Side-chain changes in an antibody Fv against a Planctomycetia DUF4224 protein

The starting design was an antibody Fv modelled against a DUF4224 domain-containing protein from Planctomycetia. Its heavy chain lay over a loop and strand, reaching toward the target's N-terminus, while its light chain faced a group of arginines. All structures and binding outcomes here are computational predictions, not experimental measurements.

Target, possibly one domain of the protein: MARPTHDKPISPDERQLAERLGFVTGKWYWIRRSDGSLSPHLFHRIEVDAQGNYVGQFFVGSFLRRFPLSAAVGEATMPRKR

Starting design: VH: QVQLQESGPGLVAPSQSLSITCTVSGFSLTSYNVNWVRQPPGKGLEWLGMIAFNDKLYYNSALKSRLSISKDNSKSQVFLKMNSLHTDDTARYYCARTRNDYIKYWGQGTTVTVSS VL: DIVLTQSPASLSASVGETVTITCRASGNLDNDLAWYQQKQGKSPQLLVYYASDLADGVPSRFSGSGSGTQYSLKINSLQPDDFGSYYCQHLGDDRVTFGGGTKLEIK

Predicted complex (target, then binder):
């Protein structure tokens, strides 16, 4: 898989790969930050870095930030406001 | 074909206000974030703030009391206003598109000189 | 708030040399660090993102490395077109931070 740009639509193959790895666009995941803390972030899409490792794009506020998929320690269920 | 272009006043007196318009093309302001960055002559880059695709606002905390960022999605324009200008606000002002953890698309910048 | 400290502030080198520019952070960046080149009178241009990923079209003689609080940009086999200023950048949770810059002059 080539390194995707955030300008391209998420292809069915990319989505299927993410789902096989346990990641669904629009779902929340607990991310272990490097200081050991956990924070929940909305998963956007998967990519492969220059070393061949899987990396996920997650929203942190209004920004898409990159985390290794191994930093995601499970799906988070966020309360909805009515 | 992504383009951003800044338009500003050029010369402004101290204590007055600065208004700069960023006109964008090739993308929608409802899908991407636009940052403002300035650079005084011979000096480094300073981030001023951002308006996000969902209208959320972020400001450099040191400048927040003097800054206002807004946009008009239908006109593809982003606006920067800075009040109470000092001569050290003299800089080249850029708008730049981002959605993630780096900034790829920059305008050419517009120079603003604050002088009496 | 994260502070980025670049070193050196300025550097002179000859064509063909290898140079390294460093960026030290006041806290862990989780590899969320980008590098930019800016030539005189031009807008910044992205070189590296996510600490070590090379942007499209950037020559392979540029490379980024590091983790935690220490990051580097290496330029192998320096070319005349490489002179200019270099900036590191971190995206925090609610802000963008730039390093102070490194000016590279070719002898």
């Amino acid at each position: 898989m080539a390194r995707p740009t955030h300008d391209k639509p998420i292809s069915p193959d990319e989505r299927q790969l993410a789902e096989r790895l346990g990641f669904v666009t629009g779902k929340w995941y607990w991310i272990r930050r490097s200081d050991g803390s956990l924070s929940p972030h909305l998963f956007h899409r998967i990519e492969v870095d220059a070393q061949g490792n899987y990396v996920g794009q997650f929203f942190v506020g209004s920004f898409l930030r990159r985390f290794p998929l191994s930093a995601a320690v499970g799906e988070a269920t966020m309360p909805r406001k009515r | 074909q992504v383009q951003l272009q800044e338009s500003g006043p050029g010369l402004v007196a101290p204590s007055q206000s600065l208004s700069i318009t960023c006109t964008v093309s090739g993308f929608s302001l409802t899908s991407y974030n636009v940052n403002w960055v300035r650079q005084p002559p011979g000096k480094g880059l300073e981030w001023l703030g951002m308006i996000a695709f969902n209208d959320k606002l972020y400001y450099n905390s040191a400048l927040k009391s003097r800054l206002s960022i807004s946009k008009d999605n239908s006109k593809s324009q982003v606006f920067l206003k800075m009040n109470s200008l000092h001569t050290d606000d003299t800089a080249r002002y850029y708008c730049a598109r981002t959605r993630n953890d780096y900034i790829k698309y920059w305008g050419q910048g517009t120079t603003v000189t604050v002088s009496s | 708030d994260i502070v980025l400290t670049q070193s050196p502030a300025s550097l002179s080198a000859s064509v063909g040399e290898t140079v390294t520019i460093t960026c030290r952070a006041s806290g862990n960046l989780d590899n969320d660090l980008a590098w930019y080149q800016q030539k005189q009178g031009k807008s910044p241009q992205l070189l590296v993102y996510y600490a070590s990923d090379l942007a499209d079209g950037v020559p392979s003689r540029f490379s980024g490395s590091g983790s935690g609080t220490q990051y580097s940009l290496k330029i192998n086999s320096l070319q005349p077109d490489d002179f200019g200023s270099y900036y590191c950048q971190h995206l925090g949770d609610d802000r963008v931070t730039f390093g102070g810059g490194t000016k590279l002059e070719i002898k």

Numbering runs sequentially along each chain. Binder residues are marked heavy or light, and the others belong to the target. Heavy Asn33, Asn54 and Tyr58 hydrogen-bonded to Ser62, while heavy CDR3 touched His6, Asp7, Leu64 and Arg66. Light Asp32 paired with Arg65, light Asp93 with Arg33 and Arg65, and light Tyr49 and Tyr50 lay against Arg66. Each step was compared with the parent, meaning the best design so far.

Step 1. Light D32L was disfavored by the calculation. The CDR1 aspartate had formed a salt bridge with Arg65, and the variant could not be placed reliably on the target. Leucine is similar in size but uncharged, so the lost charge pairing was the likely cause.

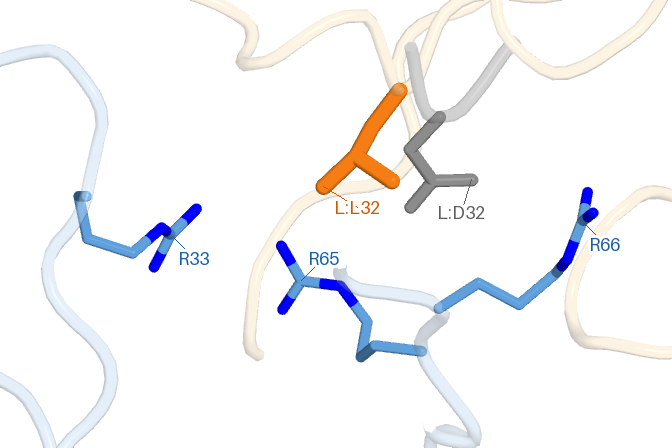
Light D32L near Arg33, Arg65 and Arg66, with the old side chain gray, the new one orange and target residues blue. In every panel, a dashed line is a polar contact in that particular model; the text counts only contacts that most of the models share.

Step 2. Light Y49W with light D93E was computed to be highly unfavorable. The framework tyrosine had rested against Arg66, and the CDR3 aspartate had bridged Arg33 and Arg65 beside Val60. Both replacements kept the chemical class but added bulk. No dependable complex emerged, and neither change could be blamed separately.

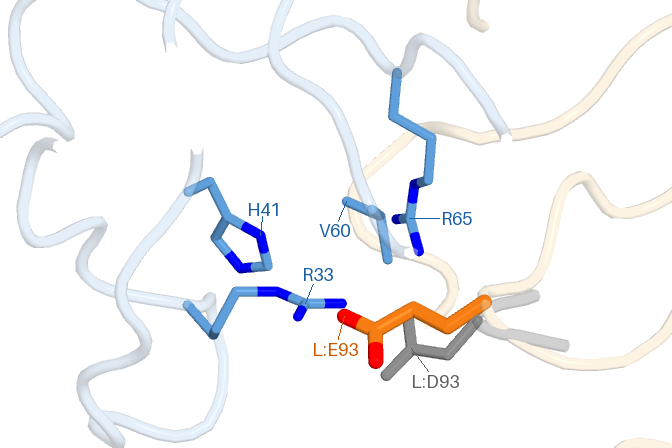
Light D93E overlaid on the parent's pose, with Arg33, His41, Val60 and Arg65.

Step 3. Light Y50I was expected to hurt badly. This CDR2 tyrosine had covered Val55 and Arg66, and without it the binding pose became uncertain. A flat aromatic ring can lie along an arginine in a way that branched isoleucine cannot, which may explain the loss.

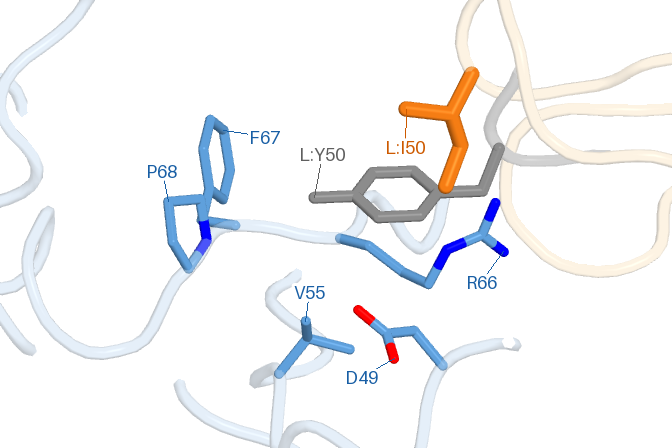
Light Y50I beside Asp49, Val55 and Arg66.

Step 4. The calculation disfavored light D53H. The CDR2 aspartate had sat near the like-charged Glu47 but also hydrogen-bonded to the Ala50 backbone. Histidine leaned on Asp49 instead, and heavy Tyr102 gained a hydrogen bond to His6. Relieving the repulsion apparently did not repay the lost backbone bond.

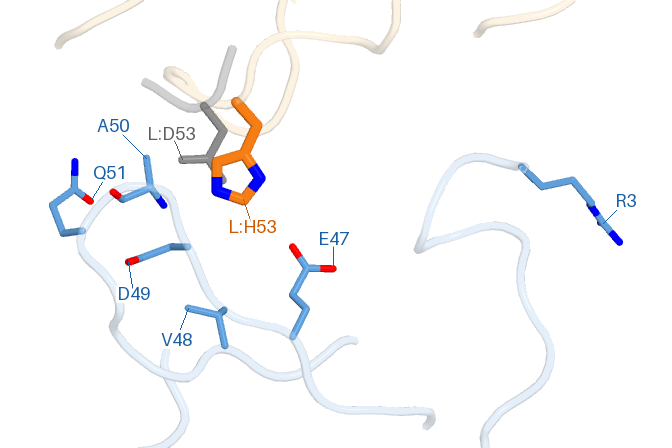
Light D53H among Glu47, Asp49 and Ala50.

Step 5. Heavy F53A with heavy N100S was expected to help, and the pair became the parent. Alanine gave up the CDR2 phenylalanine's packing on Phe59 and Ser62. In CDR3, the asparagine had touched His6 and Leu64; serine stayed against His6 and hydrogen-bonded to Arg66 and the Leu64 backbone. A small hydroxyl may have suited this spot, though the changes shared the credit.

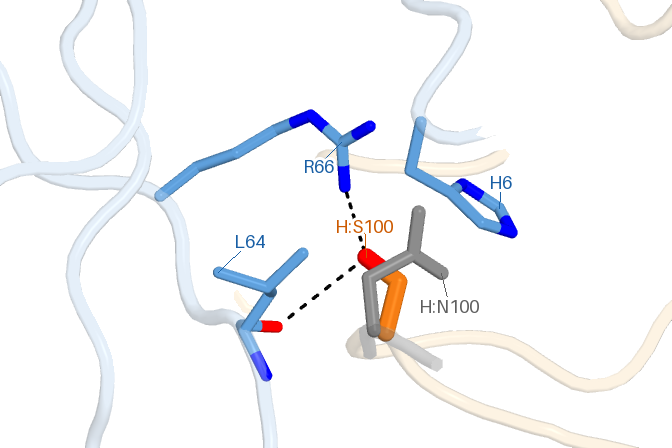
Heavy N100S with His6, Leu64 and Arg66.

Step 6. Heavy N33E was strongly disfavored by the calculation. The CDR1 asparagine's hydrogen bond to the Ser62 backbone gave way to packing on Phe63. Heavy Ser100 also lost its bond to Arg66, although heavy Tyr105 gained one to Asp7. A longer, charged side chain seemed a poor substitute for the short neutral amide.

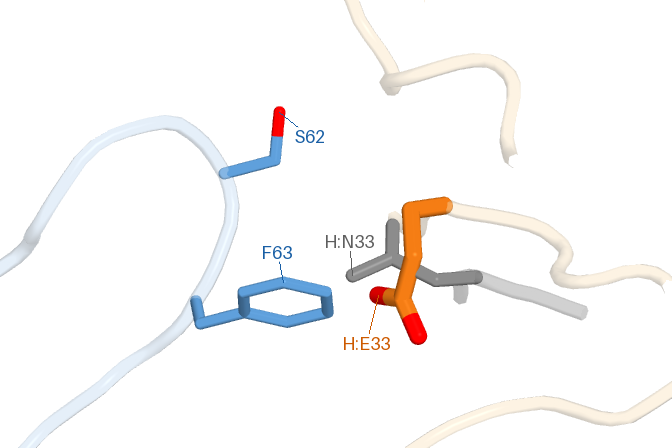
Heavy N33E next to Ser62 and Phe63.

Step 7. Heavy N33R plus heavy Y102F was computed to be very unfavorable, leaving no trustworthy pose. The tyrosine had only grazed His6 and Arg66, whereas the asparagine had held the Ser62 backbone. With both charges now faring badly at heavy position 33, size or the lost amide was a plausible cause, but heavy Y102F could have contributed.

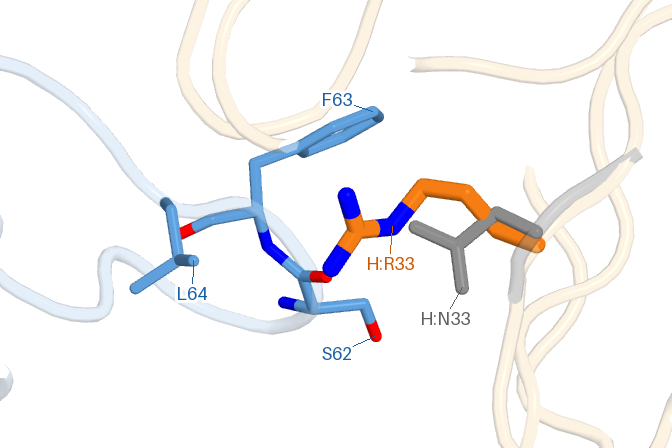
Heavy N33R superimposed on the parent's pose, near Ser62, Phe63 and Leu64.

Step 8. Heavy R97W with light D93E was computed to be about neutral and was not kept. Tryptophan only brushed Asp7, where the arginine had made a salt bridge, while the glutamate preserved the contacts with Arg33, Arg65 and Val60. In heavy CDR3, the backbone bond to Leu64 passed from Arg99 to Ser100, which lost its bond to Arg66. Tolerance of glutamate here cast suspicion on light Y49W in step 2, although the backgrounds differed.

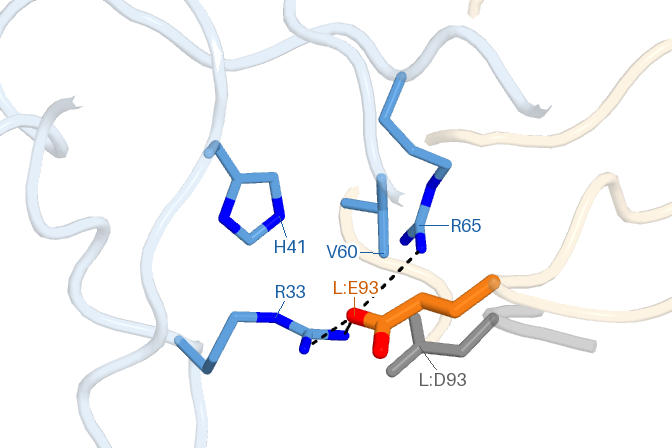
Light D93E facing Arg33, Val60 and Arg65.

Step 9. The calculation favored light D30E, which was carried forward. In the parent, this CDR1 aspartate had merely rested on Ser34. Glutamate kept that contact, hydrogen-bonded to the Ser34 backbone and formed salt bridges with Arg33 and Arg65. One extra methylene apparently brought the same charge within reach of the arginines. Heavy Tyr58 and Asp101 also gained packing on Phe63 and Arg66, respectively.

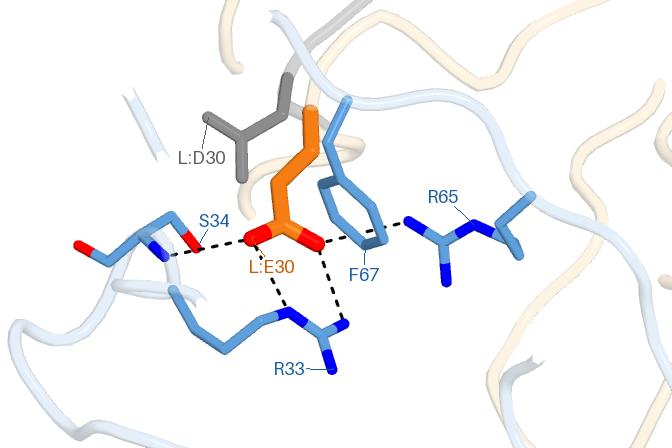
Light D30E with Arg33, Ser34 and Arg65.

Step 10. Heavy S31K and light N28T together were expected to make little difference, so the parent stood. Neither serine nor lysine engaged the target steadily. Threonine loosened the asparagine's contact with Ser34, and heavy Ser100 picked up packing on His6. Both CDR1 positions appeared peripheral.

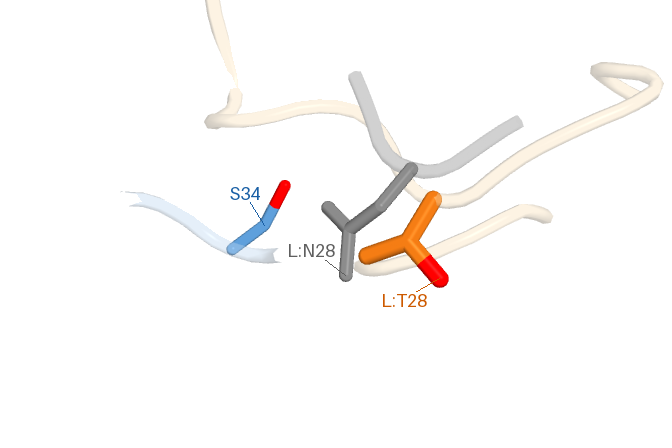
Light N28T beside Ser34.

Step 11. Heavy R99Y with heavy D101G was computed to be favorable and gave the next parent. The arginine, by then salt-bridged to Asp7, became a ring lying against His6 and Asp7. Glycine surrendered the aspartate's salt bridge with Arg66 and backbone bond to Leu64. However, heavy Ser100 gained a backbone hydrogen bond with Arg66, heavy Tyr102 settled against Arg66, and heavy Met50 reached Ser62. Glycine may have let CDR3 reseat, but neither change was tested alone.

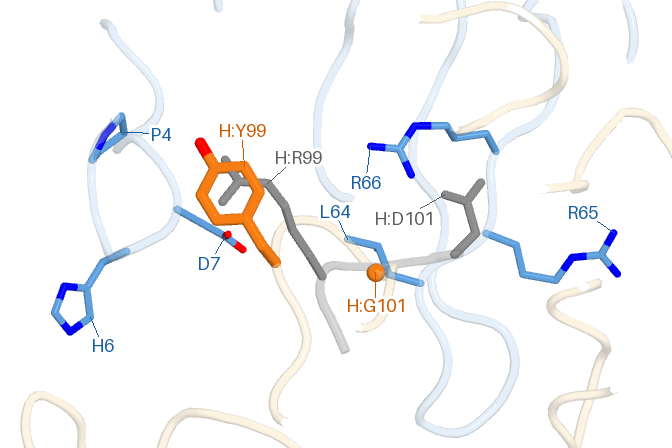
Heavy R99Y and D101G with His6, Asp7, Leu64 and Arg66.

Step 12. Heavy G101F with heavy Y102S was expected to hurt. Where glycine had skimmed Leu64, phenylalanine pressed on Arg65 and Arg66, while serine abandoned the tyrosine's contact with Arg66. The heavy Ser100 backbone bond and the heavy Met50 contact with Ser62 both disappeared. Shifting the aromatic ring one position seemed to unsettle the loop.

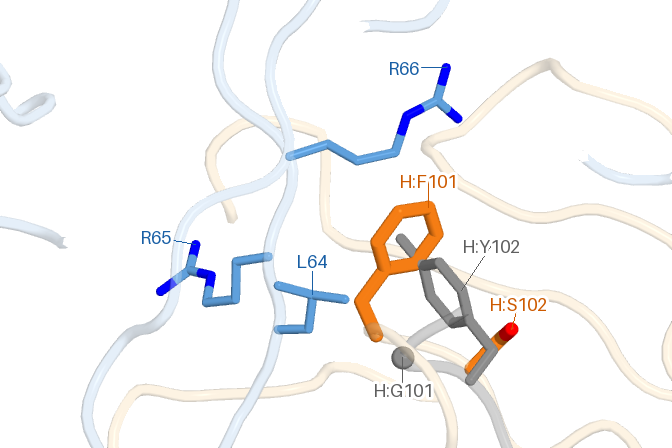
Heavy G101F and Y102S near Leu64, Arg65 and Arg66.

Step 13. The calculation was essentially indifferent to heavy F27Y with heavy S100N, and neither was retained. Heavy position 27 made no lasting target contact with either ring. The restored asparagine kept the backbone bond with Arg66 and added hydrogen bonds to Asp7 and Gln57, with no net benefit. Serine therefore did not appear essential in this version of the loop.

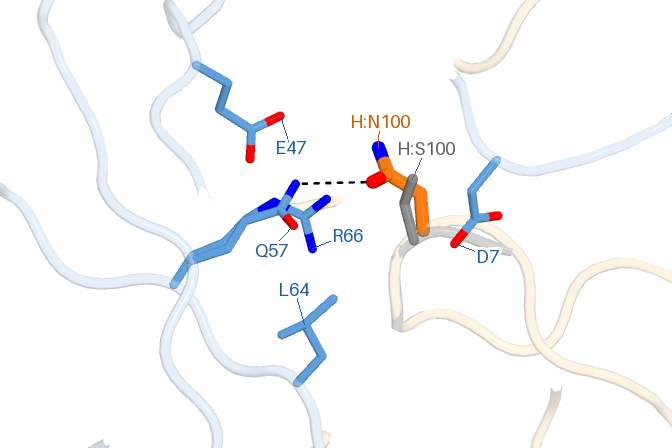
Heavy S100N with Asp7, Gln57 and Arg66.

Step 14. Light D93Y was computed to be severely unfavorable. Tyrosine hydrogen-bonded to Arg33 and Ser39 and lay against Arg33, His41 and Val60, but the salt bridges to Arg33 and Arg65 were gone. Heavy Met50 also left Ser62, and heavy Tyr99 left His6. Since glutamate had been tolerated, negative charge probably mattered more here than added surface.

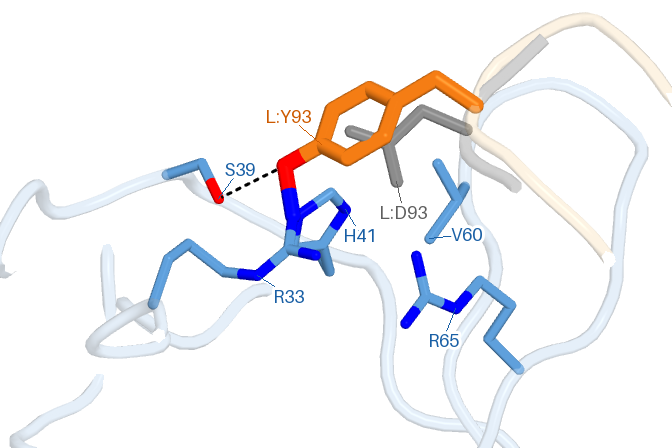
Light D93Y among Arg33, Ser39, His41, Val60 and Arg65.

Step 15. Light Y50E combined with light D93Y was sharply disfavored by the calculation, and no convincing pose was found. The changes removed the ring covering Asp49, Val55 and Arg66 along with the acid bridging Arg33 and Arg65. Glutamate might have been repelled by Asp49, but light D93Y was already damaging alone, so the cost of light Y50E remained unclear.

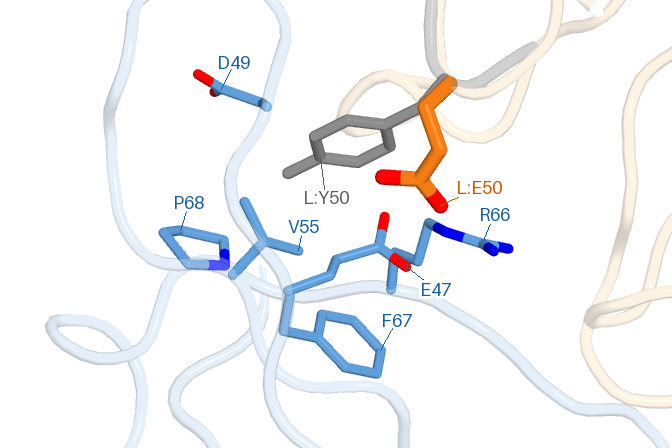
Light Y50E placed on the parent's pose, with Asp49, Val55 and Arg66.

Step 16. Heavy M50N with light E30D was expected to hurt greatly, and the complex could not be modelled with confidence. The CDR2 methionine had packed against Ser62 and Phe63, and the glutamate had reached Arg33, Ser34 and Arg65. Earlier parents had held a pose with light Asp30, so a shorter, polar residue against Phe63 plausibly added to the damage, though this was not isolated.

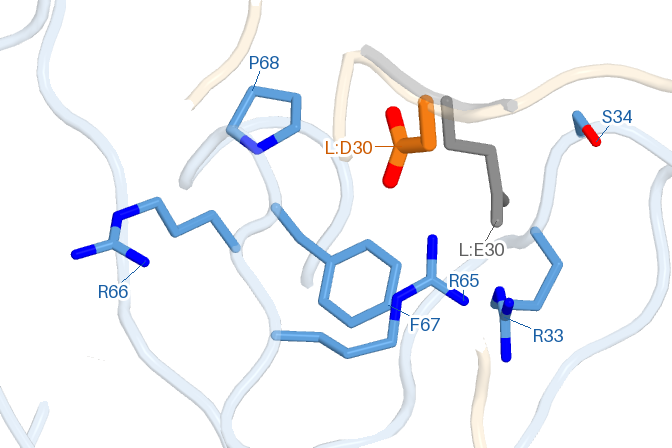
Light E30D overlaid on the parent's pose, near Arg33, Ser34 and Arg65.

The best design was the one from step 11, carrying heavy F53A, R99Y, N100S and D101G with light D30E. Its modelled interface was confident, and it was predicted to be far more favorable than the start.

Final design: VH: QVQLQESGPGLVAPSQSLSITCTVSGFSLTSYNVNWVRQPPGKGLEWLGMIAANDKLYYNSALKSRLSISKDNSKSQVFLKMNSLHTDDTARYYCARTYSGYIKYWGQGTTVTVSS VL: DIVLTQSPASLSASVGETVTITCRASGNLENDLAWYQQKQGKSPQLLVYYASDLADGVPSRFSGSGSGTQYSLKINSLQPDDFGSYYCQHLGDDRVTFGGGTKLEIK

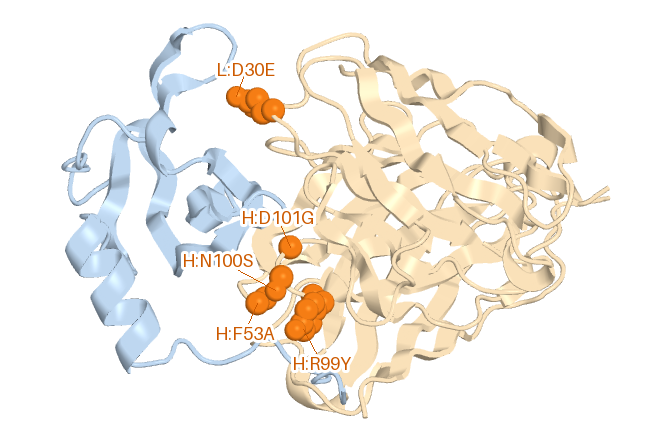
The whole final complex, with the target pale blue, the binder pale orange and side chains that differ from the start as orange spheres.

The predictions favored acids facing Arg33 and Arg65: glutamate for reach at light 30, aspartate at light 32, and aspartate or possibly glutamate at light 93. Around Arg66, they favored tyrosine at light 50 and, less certainly, at light 49 and heavy 102. Light Asp53 appeared worth keeping for its bond to the Ala50 backbone. The Ser62 and Phe63 surface was best served by a short neutral amide at heavy 33 and probably methionine at heavy 50, with heavy Tyr58 alongside. The preferred heavy CDR3 combined tyrosine at 99 against His6 and Asp7, a small polar residue at 100 and glycine at 101.

The calculations argued against exchanging the arginine-facing acids for hydrophobic or aromatic residues, removing the light Tyr50 ring, or putting a long charged side chain at heavy 33. New contacts did not reliably make up for losing these features.